Designing an antibody Fv against prolactin-inducible protein

The target was human prolactin-inducible protein, a small secreted protein. Its site consisted mostly of β-strands and adjoining loops, where hydrophobic side chains lay among polar and basic ones.

Target sequence: QDNTRKIIIKNFDIPKSVRPNDEVTAVLAVQTELKECMVVKTYLISSIPLQGAFNYKYTACLCDDNPKTFYWDFYTNRTVQIAAVVDVIRELGICPDDAAVIPIKNNRFYTIEILKVE

Starting Fv: VH: EVQLVESGGGLVQPGGSLRLSCAASGFTFSKYNMNWVRQAPGKGLEWVGEITNKVLLYTTHYAESVKGRFTISRDDSKNSLYLQMNSLKTEDTAVYYCARERDLLPTILLGRGLESPWGQGTTVTVSS VL: DIVMTQTPLSLSVTPGQPASISCKSSQSLLYILGRNLLNWVLQKPGQSPQRLIYEASKRDSGVPDRFSGSGSGTDFTLKISRVEAEDVGVYYCMQYYQDYTFGQGTKLEIK

Structure prediction before any mutation:
């Protein structure tokens, strides 16, 4: 009966494989199971450091009627493991009227995919 | 206890070949990326190359000084790492160590570099 | 390739006195979450190398608290607050940002 999934990662889409240095678009779709809004920070982590737009971090207001989709374009010449991370954070000025909840625990959600370079 | 034991070193002439092995015990070998590091007599440490675990699809990467001549492989069913060295040069004379790296942590994806312990090393001497 | 430069290359220290070793990288080792991808490694005489510090400043298990690492980006320092006889050996910094590169090593001796 415990619902610890305040965030649902609907999908994290990356190509299964690419050629070295092909342009890659990663797509992350998230929603909340709560009736309240949350401020979320979304970002990617890779098993080896990648450069450029891969490192961009989004900050957004996530509410029950407004799922969010985030995009990263990047390149790699090596097979990498990539995590998409969603942190629920305390930050003013993001949600309307600062009407956002801050969970006491379980405020980091993630999923992992492999991008093969062949 | 974690143990890594290298073997297969010896004396070989320039242009020759040699295959090194590293036997692992005391940890779940298949979860680790594996590395070879060498140390020429009286010199510092030099990374030779790596082979990643199954999750990262067993990809290999090599230092420029050995690329094209050395091949790293592993057999997870035997908890063993291998280094095939071809077209050996006198500058390949060194003690060769194997070392492990955990690829990812459950909540943090970054590794911590090469973990202790390393193996005791096996000596390769390339001379005519 | 990322080049790692250590200074000094040799250090002779009276027991009980502090020691400091500098390591500079040719490019930043700072990555996401504020992590610097740098190890400090000690090779004692006749032994295999052992890791002392990871992420520039975090002591490995079993490493005495007299060892401390600091620095960020391109400049890193290993300090030993009170050198003991068992600390003799060669100290290497190693980057793991892109493959692995070691510094030249710093030989620590007791005078």
């Amino acid at each position: 009966q415990d619902n610890t999934r305040k965030i649902i990662i609907k999908n994290f889409d990356i190509p299964k494989s690419v050629r070295p240095n092909d342009e890659v678009t990663a797509v992350l779709a998230v929603q909340t199971e709560l009736k309240e809004c949350m401020v979320v920070k979304t970002y990617l982590i890779s098993s080896i450091p990648l450069q450029g737009a891969f490192n961009y971090k989004y900050t957004a207001c996530l509410c029950d009627d407004n799922p969010k989709t985030f995009y990263w374009d990047f390149y790699t010449n090596r097979t990498v493991q990539i995590a998409a991370v969603v942190d629920v954070i305390r930050e003013l000025g993001i949600c309307p009227d600062d009407a956002a909840v801050i969970p006491i625990k379980n405020n980091r959600f993630y999923t992992i995919e492999i991008l093969k370079v062949e | 206890e974690v143990q890594l034991v290298e073997s297969g070193g010896g004396l070989v002439q320039p242009g020759g070949s040699l295959r090194l092995s590293c036997a692992a015990s005391g940890f779940t070998f298949s979860k680790y990326n594996m590395n070879w590091v060498r140390q020429a007599p009286g010199k510092g440490l030099e990374w030779v190359g790596e082979i990643t675990n199954k999750v990262l699809l067993y990809t290999t990467h090599y230092a420029e000084s050995v690329k094209g001549r050395f091949t790293i492989s592993r057999d997870d069913s035997k908890n063993s790492l291998y280094l095939q060295m071809n077209s050996l040069k006198t500058e390949d004379t060194a003690v060769y160590y194997c070392a492990r790296e955990r690829d990812l942590l459950p909540t943090i994806l970054l590794g911590r570099g090469l973990e202790s312990p390393w193996g005791q090393g096996t000596t390769v001497t390339v001379s005519s | 390739d990322i080049v790692m430069t250590q200074t000094p290359l040799s250090l002779s220290v009276t027991p009980g006195q502090p020691a400091s070793i500098s390591c500079k990288s040719s490019q930043s080792l700072l990555y996401i979450l504020g992590r610097n991808l740098l190890n400090w490694v000690l090779q004692k005489p006749g032994q295999s190398p052992q890791r002392l510090i990871y992420e520039a400043s975090k002591r490995d298990s079993g490493v005495p608290d007299r060892f401390s690492g600091s620095g960020s980006g391109t400049d890193f320092t290993l300090k030993i607050s009170r050198v003991e006889a068992e600390d003799v050996g060669v100290y290497y910094c190693m980057q793991y940002y892109q493959d692995y590169t070691f510094g030249q090593g710093t030989k620590l001796e007791i005078k």

All structures and binding effects described here were inferred by computation, not observed in experiments. The prefixes H: and L: mark the binder's heavy and light chains, and target residues have no prefix. Numbering is sequential along each chain and follows no antibody scheme.

In the starting model, CDR-H2 lay against T79, V80, Q81 and K116, while CDR-H3 reached I45, Q81 and A83. The light chain met Y43, I45, S46, P49, K57 and R78. Each mutant was compared with the parent sequence, meaning the best design up to that point.

Mutant 1. L:Y97→A, in CDR-L3, had a negative predicted effect. The tyrosine had rested against P49, and with alanine the complex could not be modelled reliably. Aromatic rings pack well on proline, and a methyl group probably could not replace that surface.

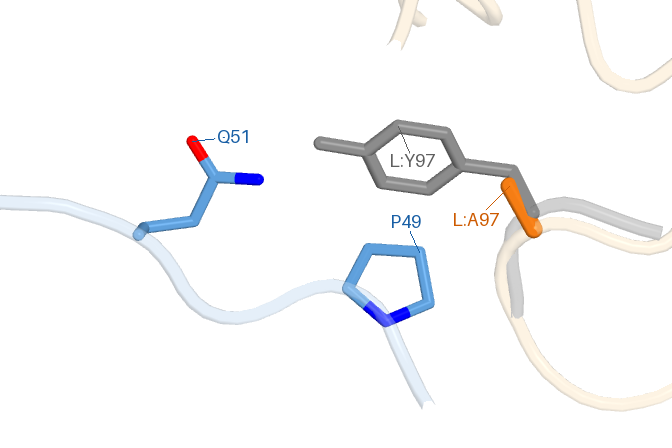
L:Y97→A is shown near P49 and Q51, with the old side chain gray, the new one orange and target residues blue. Here and below, any dashes link polar atoms that lie close in one sampled model; only those that persist from model to model count as bonds in the text.

Mutant 2. For L:D99→R, also in CDR-L3, the predicted effect was negative. Aspartate had formed a salt bridge with R78, whereas the mutant had no dependable binding pose. Reversing the charge removed the bridge's acidic partner and probably introduced repulsion.

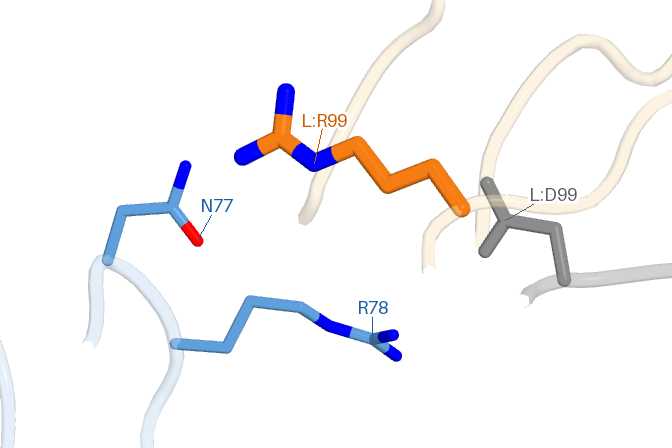
L:D99→R is shown beside N77 and R78.

Mutant 3. H:N33→D in CDR-H1 and H:Y58→G in CDR-H2 together gave a negative predicted effect. Neither original residue had touched the target consistently, yet the Fv could no longer be placed with confidence. The contacts did not explain this, and neither substitution could be singled out.

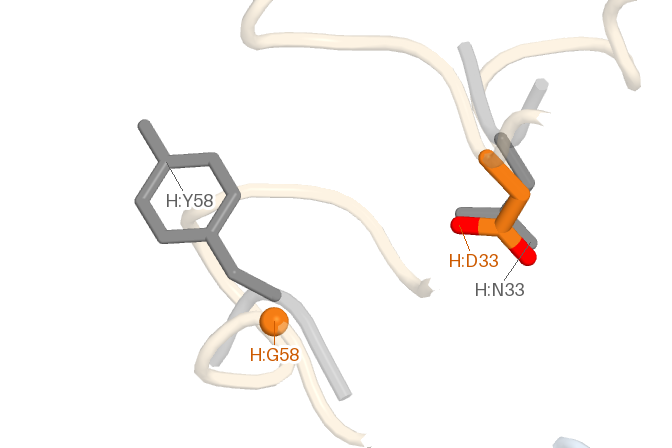
H:N33→D and H:Y58→G are shown with no target residue close enough to draw.

Mutant 4. The CDR-L1 substitution L:I32→S was predicted to be about neutral. Isoleucine had contacted Y43, I45 and K57, of which serine kept only I45. Elsewhere, R78 gained a salt bridge from H:E50 and a hydrogen bond from H:H61, H:L105 replaced H:L56 against Q81, and H:T59 left T79. Gains may have balanced losses, and the parent sequence was retained.

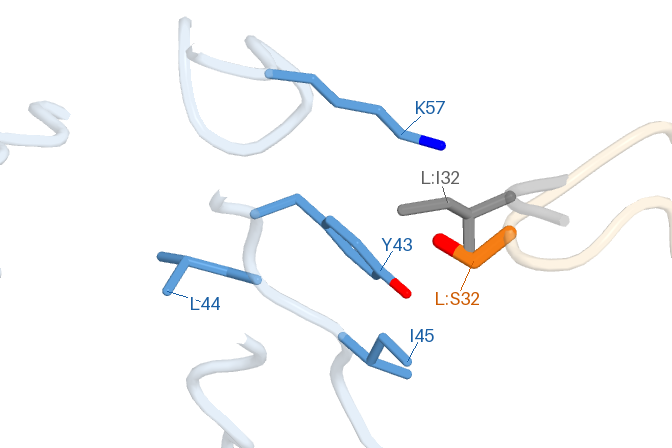
L:I32→S is shown among Y43, L44, I45 and K57.

Mutant 5. H:L110→V, in CDR-H3, made little predicted difference and was not kept. Leucine had only grazed S46, and valine grazed S46 and S47, suggesting a peripheral position. Nearby, H:T107 reached Y110 and H:L109 reached S46 and Q81, while H:T59 lost T79.

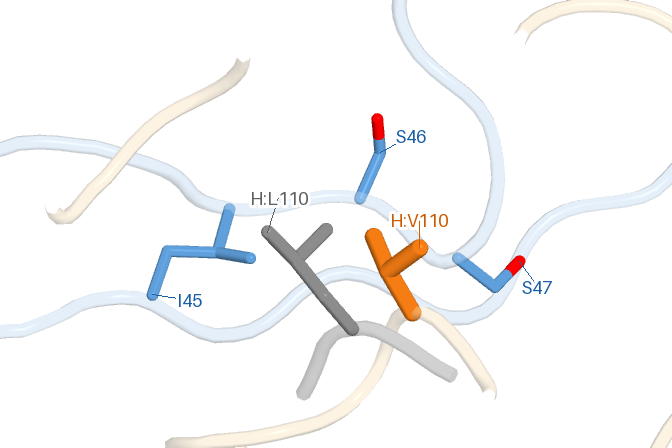
H:L110→V is shown near I45, S46 and S47.

Mutant 6. With L:I32→W, the predicted effect was positive. Tryptophan kept the packing against Y43 and I45, exchanged K57 for V85 and R108, and hydrogen-bonded to Y43. Its broad ring and polar NH plausibly suited this mixed surface. The pose also shifted, so the gain may not have been purely local: H:I108 met S47, H:L56 left V80, and L:Y31 lost S46 and P49. This mutant became the parent sequence.

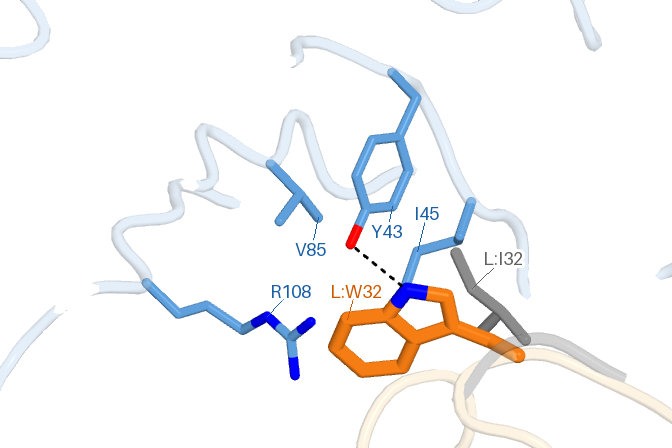
L:I32→W is shown with Y43, I45, V85 and R108, the old binder laid onto the new pose.

Mutant 7. Combining H:L57→G in CDR-H2 with L:W32→G produced a negative predicted effect. The leucine had lain against I114 and K116, and the tryptophan against Y43, I45, V85 and R108. With glycines, no convincing pose emerged. Lost packing or looser loops could have been responsible, at either position or both.

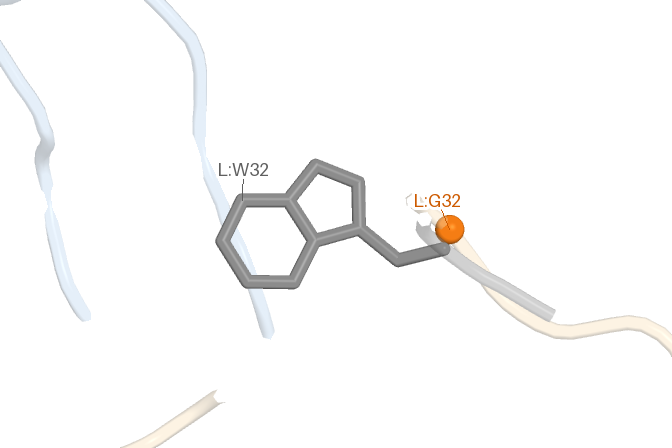
L:W32→G is shown with the old binder laid onto the new pose and no target residue near enough to draw.

Mutant 8. L:Y97→V had a strongly negative predicted effect. The ring that had covered P49 was gone, and the Fv's placement became uncertain. Taken with the alanine result, this suggested that hydrophobicity alone was insufficient and that tyrosine's reach or flat face mattered.

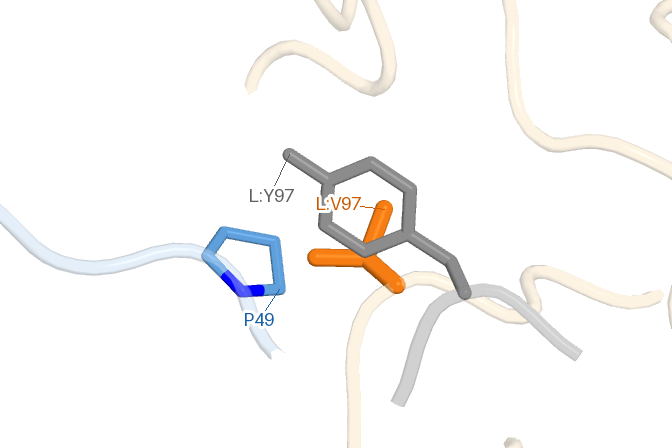
L:Y97→V is shown next to P49.

Mutant 9. The predicted effect of L:W32→P was negative. Proline gave up tryptophan's packing and its hydrogen bond to Y43, merely brushing N55. In the shifted pose, H:L56 gained S47 and V80 and H:L105 gained I45, while H:T59 lost T79 and H:I108 lost S47. The new contacts apparently did not compensate, and proline may also have distorted CDR-L1.

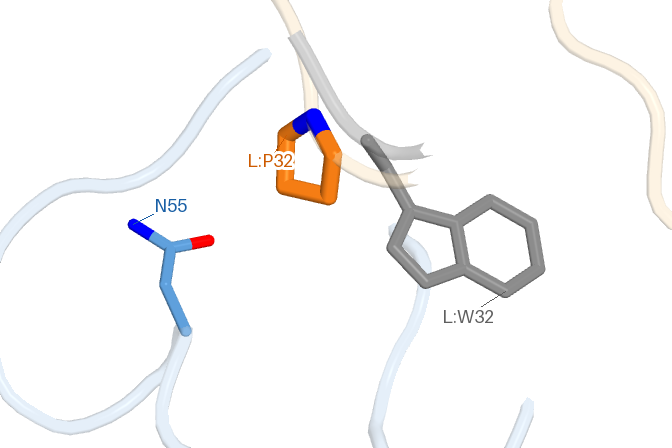
L:W32→P is shown near N55, with the old binder superimposed on the new pose.

Mutant 10. For L:W32→L, the predicted effect was strongly negative. Where tryptophan had spanned the patch around Y43 and I45, leucine yielded no trustworthy pose. Hydrophobic character evidently was not enough, although the contacts did not explain why so conservative a substitution cost more than proline.

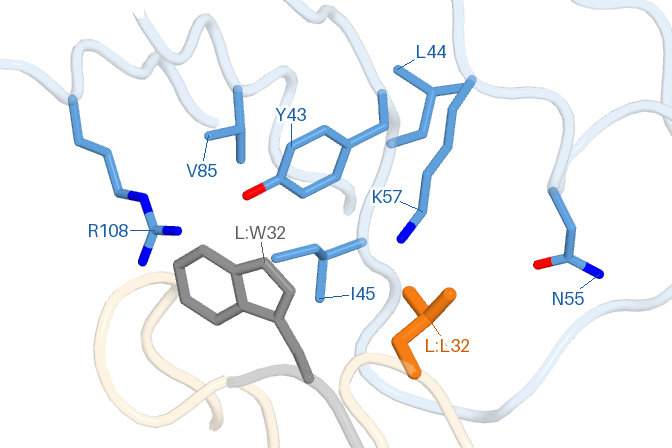
L:W32→L is shown amid Y43, L44, I45, N55, K57, V85 and R108.

Mutant 11. L:D99→W brought a large negative predicted effect. The salt bridge to R78 could no longer form, and the model found no reliable arrangement. Since both arginine and tryptophan had been unfavorable, this position probably needed aspartate's charge, its small size or both.

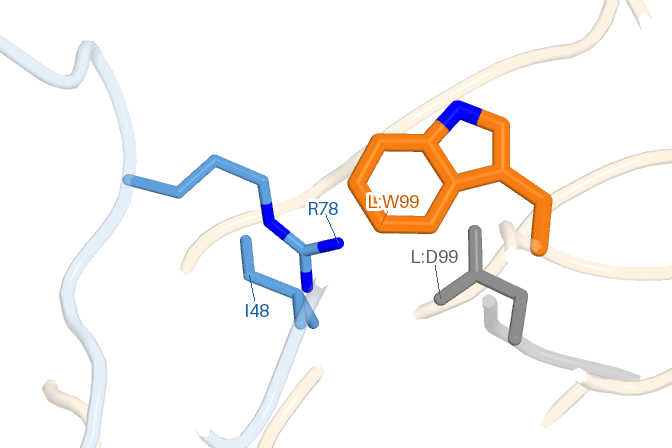
L:D99→W is shown with I48 and R78.

Mutant 12. H:E101→L and H:S116→G, both in CDR-H3, together had a positive predicted effect. Neither position held a steady target contact before or after. The pose moved, however: H:R102 hydrogen-bonded to the backbone of S47 and H:L56 gained T79 and V80, while H:T59 lost T79, H:I108 lost S47 and L:W32 lost V85. The pair may have reshaped the loop, but their contributions could not be separated. Both were carried forward.

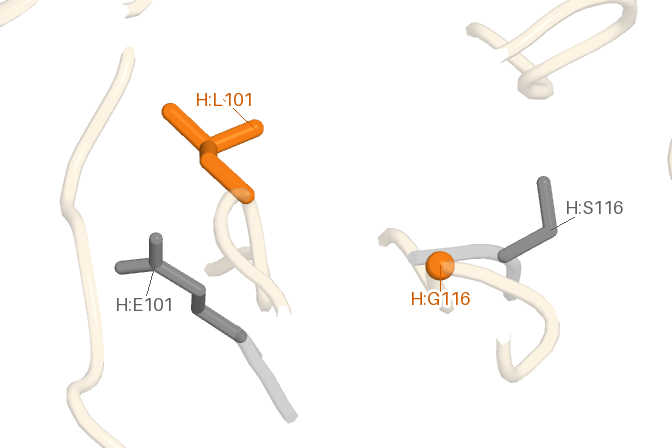
H:E101→L and H:S116→G are shown with the old binder laid onto the new pose and no target residue within drawing distance.

Mutant 13. For L:W32→V, the predicted effect was positive. In the current parent sequence, tryptophan packed only against I45, and valine preserved that contact. Neighboring L:L33 also reached I45, while H:L109 left it. With the large ring now doing less, a compact side chain may have let CDR-L1 settle more easily. Valine entered the parent sequence.

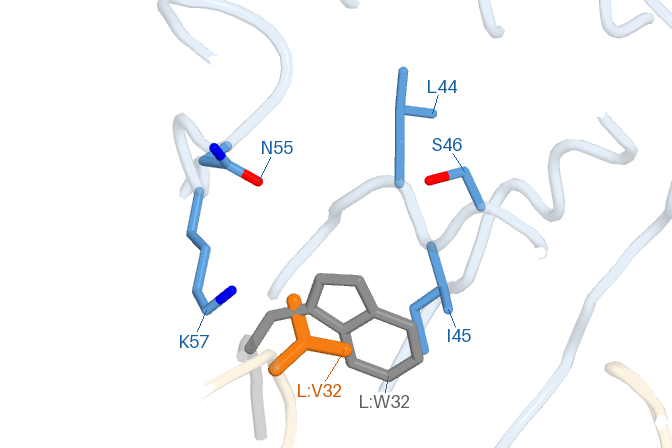
L:W32→V is shown among L44, I45, S46, N55 and K57.

Mutant 14. H:P106→M, in CDR-H3, yielded a positive predicted effect. Proline had rested on I112, whereas methionine made no lasting target contact. Instead, H:L104 settled against S47, I48 and P49, while H:L105 lost I82 and both L:V32 and L:L33 lost their packing on I45. Removing proline's backbone constraint may have let the loop present H:L104 better. The substitution was kept.

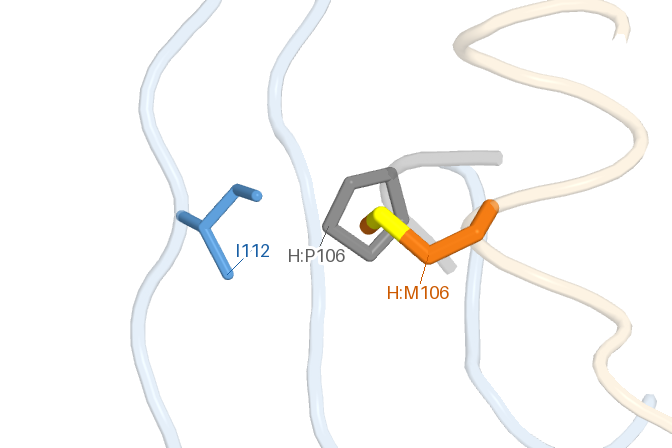
H:P106→M is shown beside I112.

Mutant 15. Pairing H:Y58→S with L:V32→S left predicted binding essentially unchanged. The heavy-chain position had no consistent contact with either side chain. Valine had only skimmed L44, I45 and N55, while the serine replacing it hydrogen-bonded to K57, and H:L109 gained A83. An exposed hydrogen bond competes with water, which may be why it brought no evident benefit. Neither substitution was adopted.

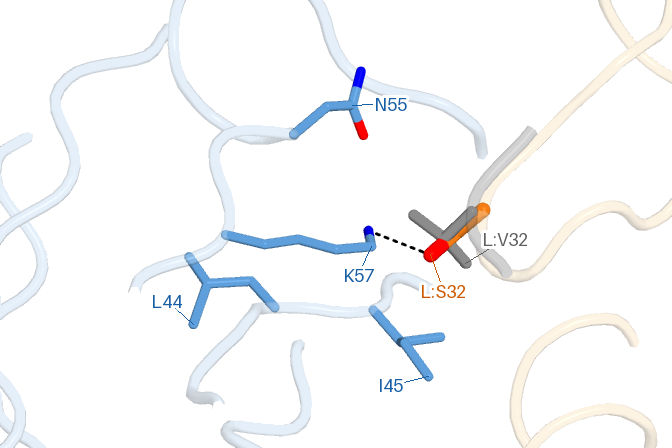
L:V32→S is shown near L44, I45, N55 and K57.

The best design was mutant 14, which differed from the start by H:E101→L, H:P106→M, H:S116→G and L:I32→V. Its predicted improvement over the start was large, and its interface was modelled with moderate confidence.

Final Fv: VH: EVQLVESGGGLVQPGGSLRLSCAASGFTFSKYNMNWVRQAPGKGLEWVGEITNKVLLYTTHYAESVKGRFTISRDDSKNSLYLQMNSLKTEDTAVYYCARLRDLLMTILLGRGLEGPWGQGTTVTVSS VL: DIVMTQTPLSLSVTPGQPASISCKSSQSLLYVLGRNLLNWVLQKPGQSPQRLIYEASKRDSGVPDRFSGSGSGTDFTLKISRVEAEDVGVYYCMQYYQDYTFGQGTKLEIK

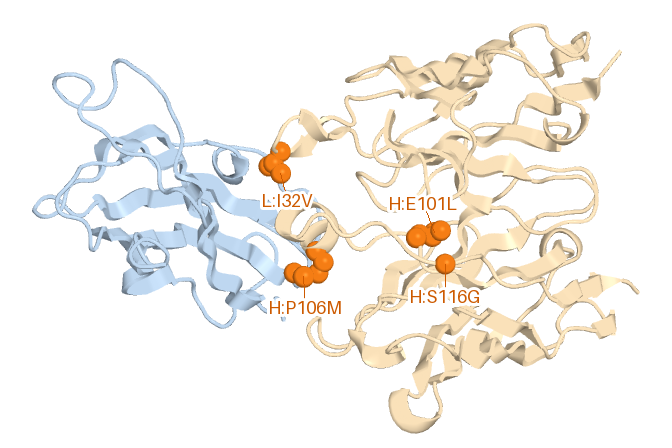
The whole final complex is shown with the target pale blue, the binder pale orange and side chains that differ from the start as orange spheres.

Against this target, the predictions most clearly favored keeping the aromatic L:Y97 against P49 and the acidic L:D99 opposite R78. In the final model, H:H61 also hydrogen-bonded to R78, L:Y31 hydrogen-bonded to S46 and contacted P49, and L:L33 met Y43. Aliphatic side chains carried much of the rest, although these were not tested individually. H:V55, H:L56 and H:L57 covered T79 to Q81 and K116, while H:L104, H:L105, H:I108 and H:L109 covered I45 to P49, Q81, Y110 and I112.

The predictions also favored H:M106 and the pairing of H:L101 with H:G116, probably for their influence on loop shape. The preference at light-chain position 32 seemed to depend on context: tryptophan was favored before CDR-H3 changed and valine afterwards, with serine tolerated in the settings tried. The choices to avoid were small aliphatic residues in place of L:Y97, basic or bulky ones in place of L:D99, and proline or leucine in place of a well-packed L:W32, along with the pairs H:N33→D with H:Y58→G and H:L57→G with L:W32→G.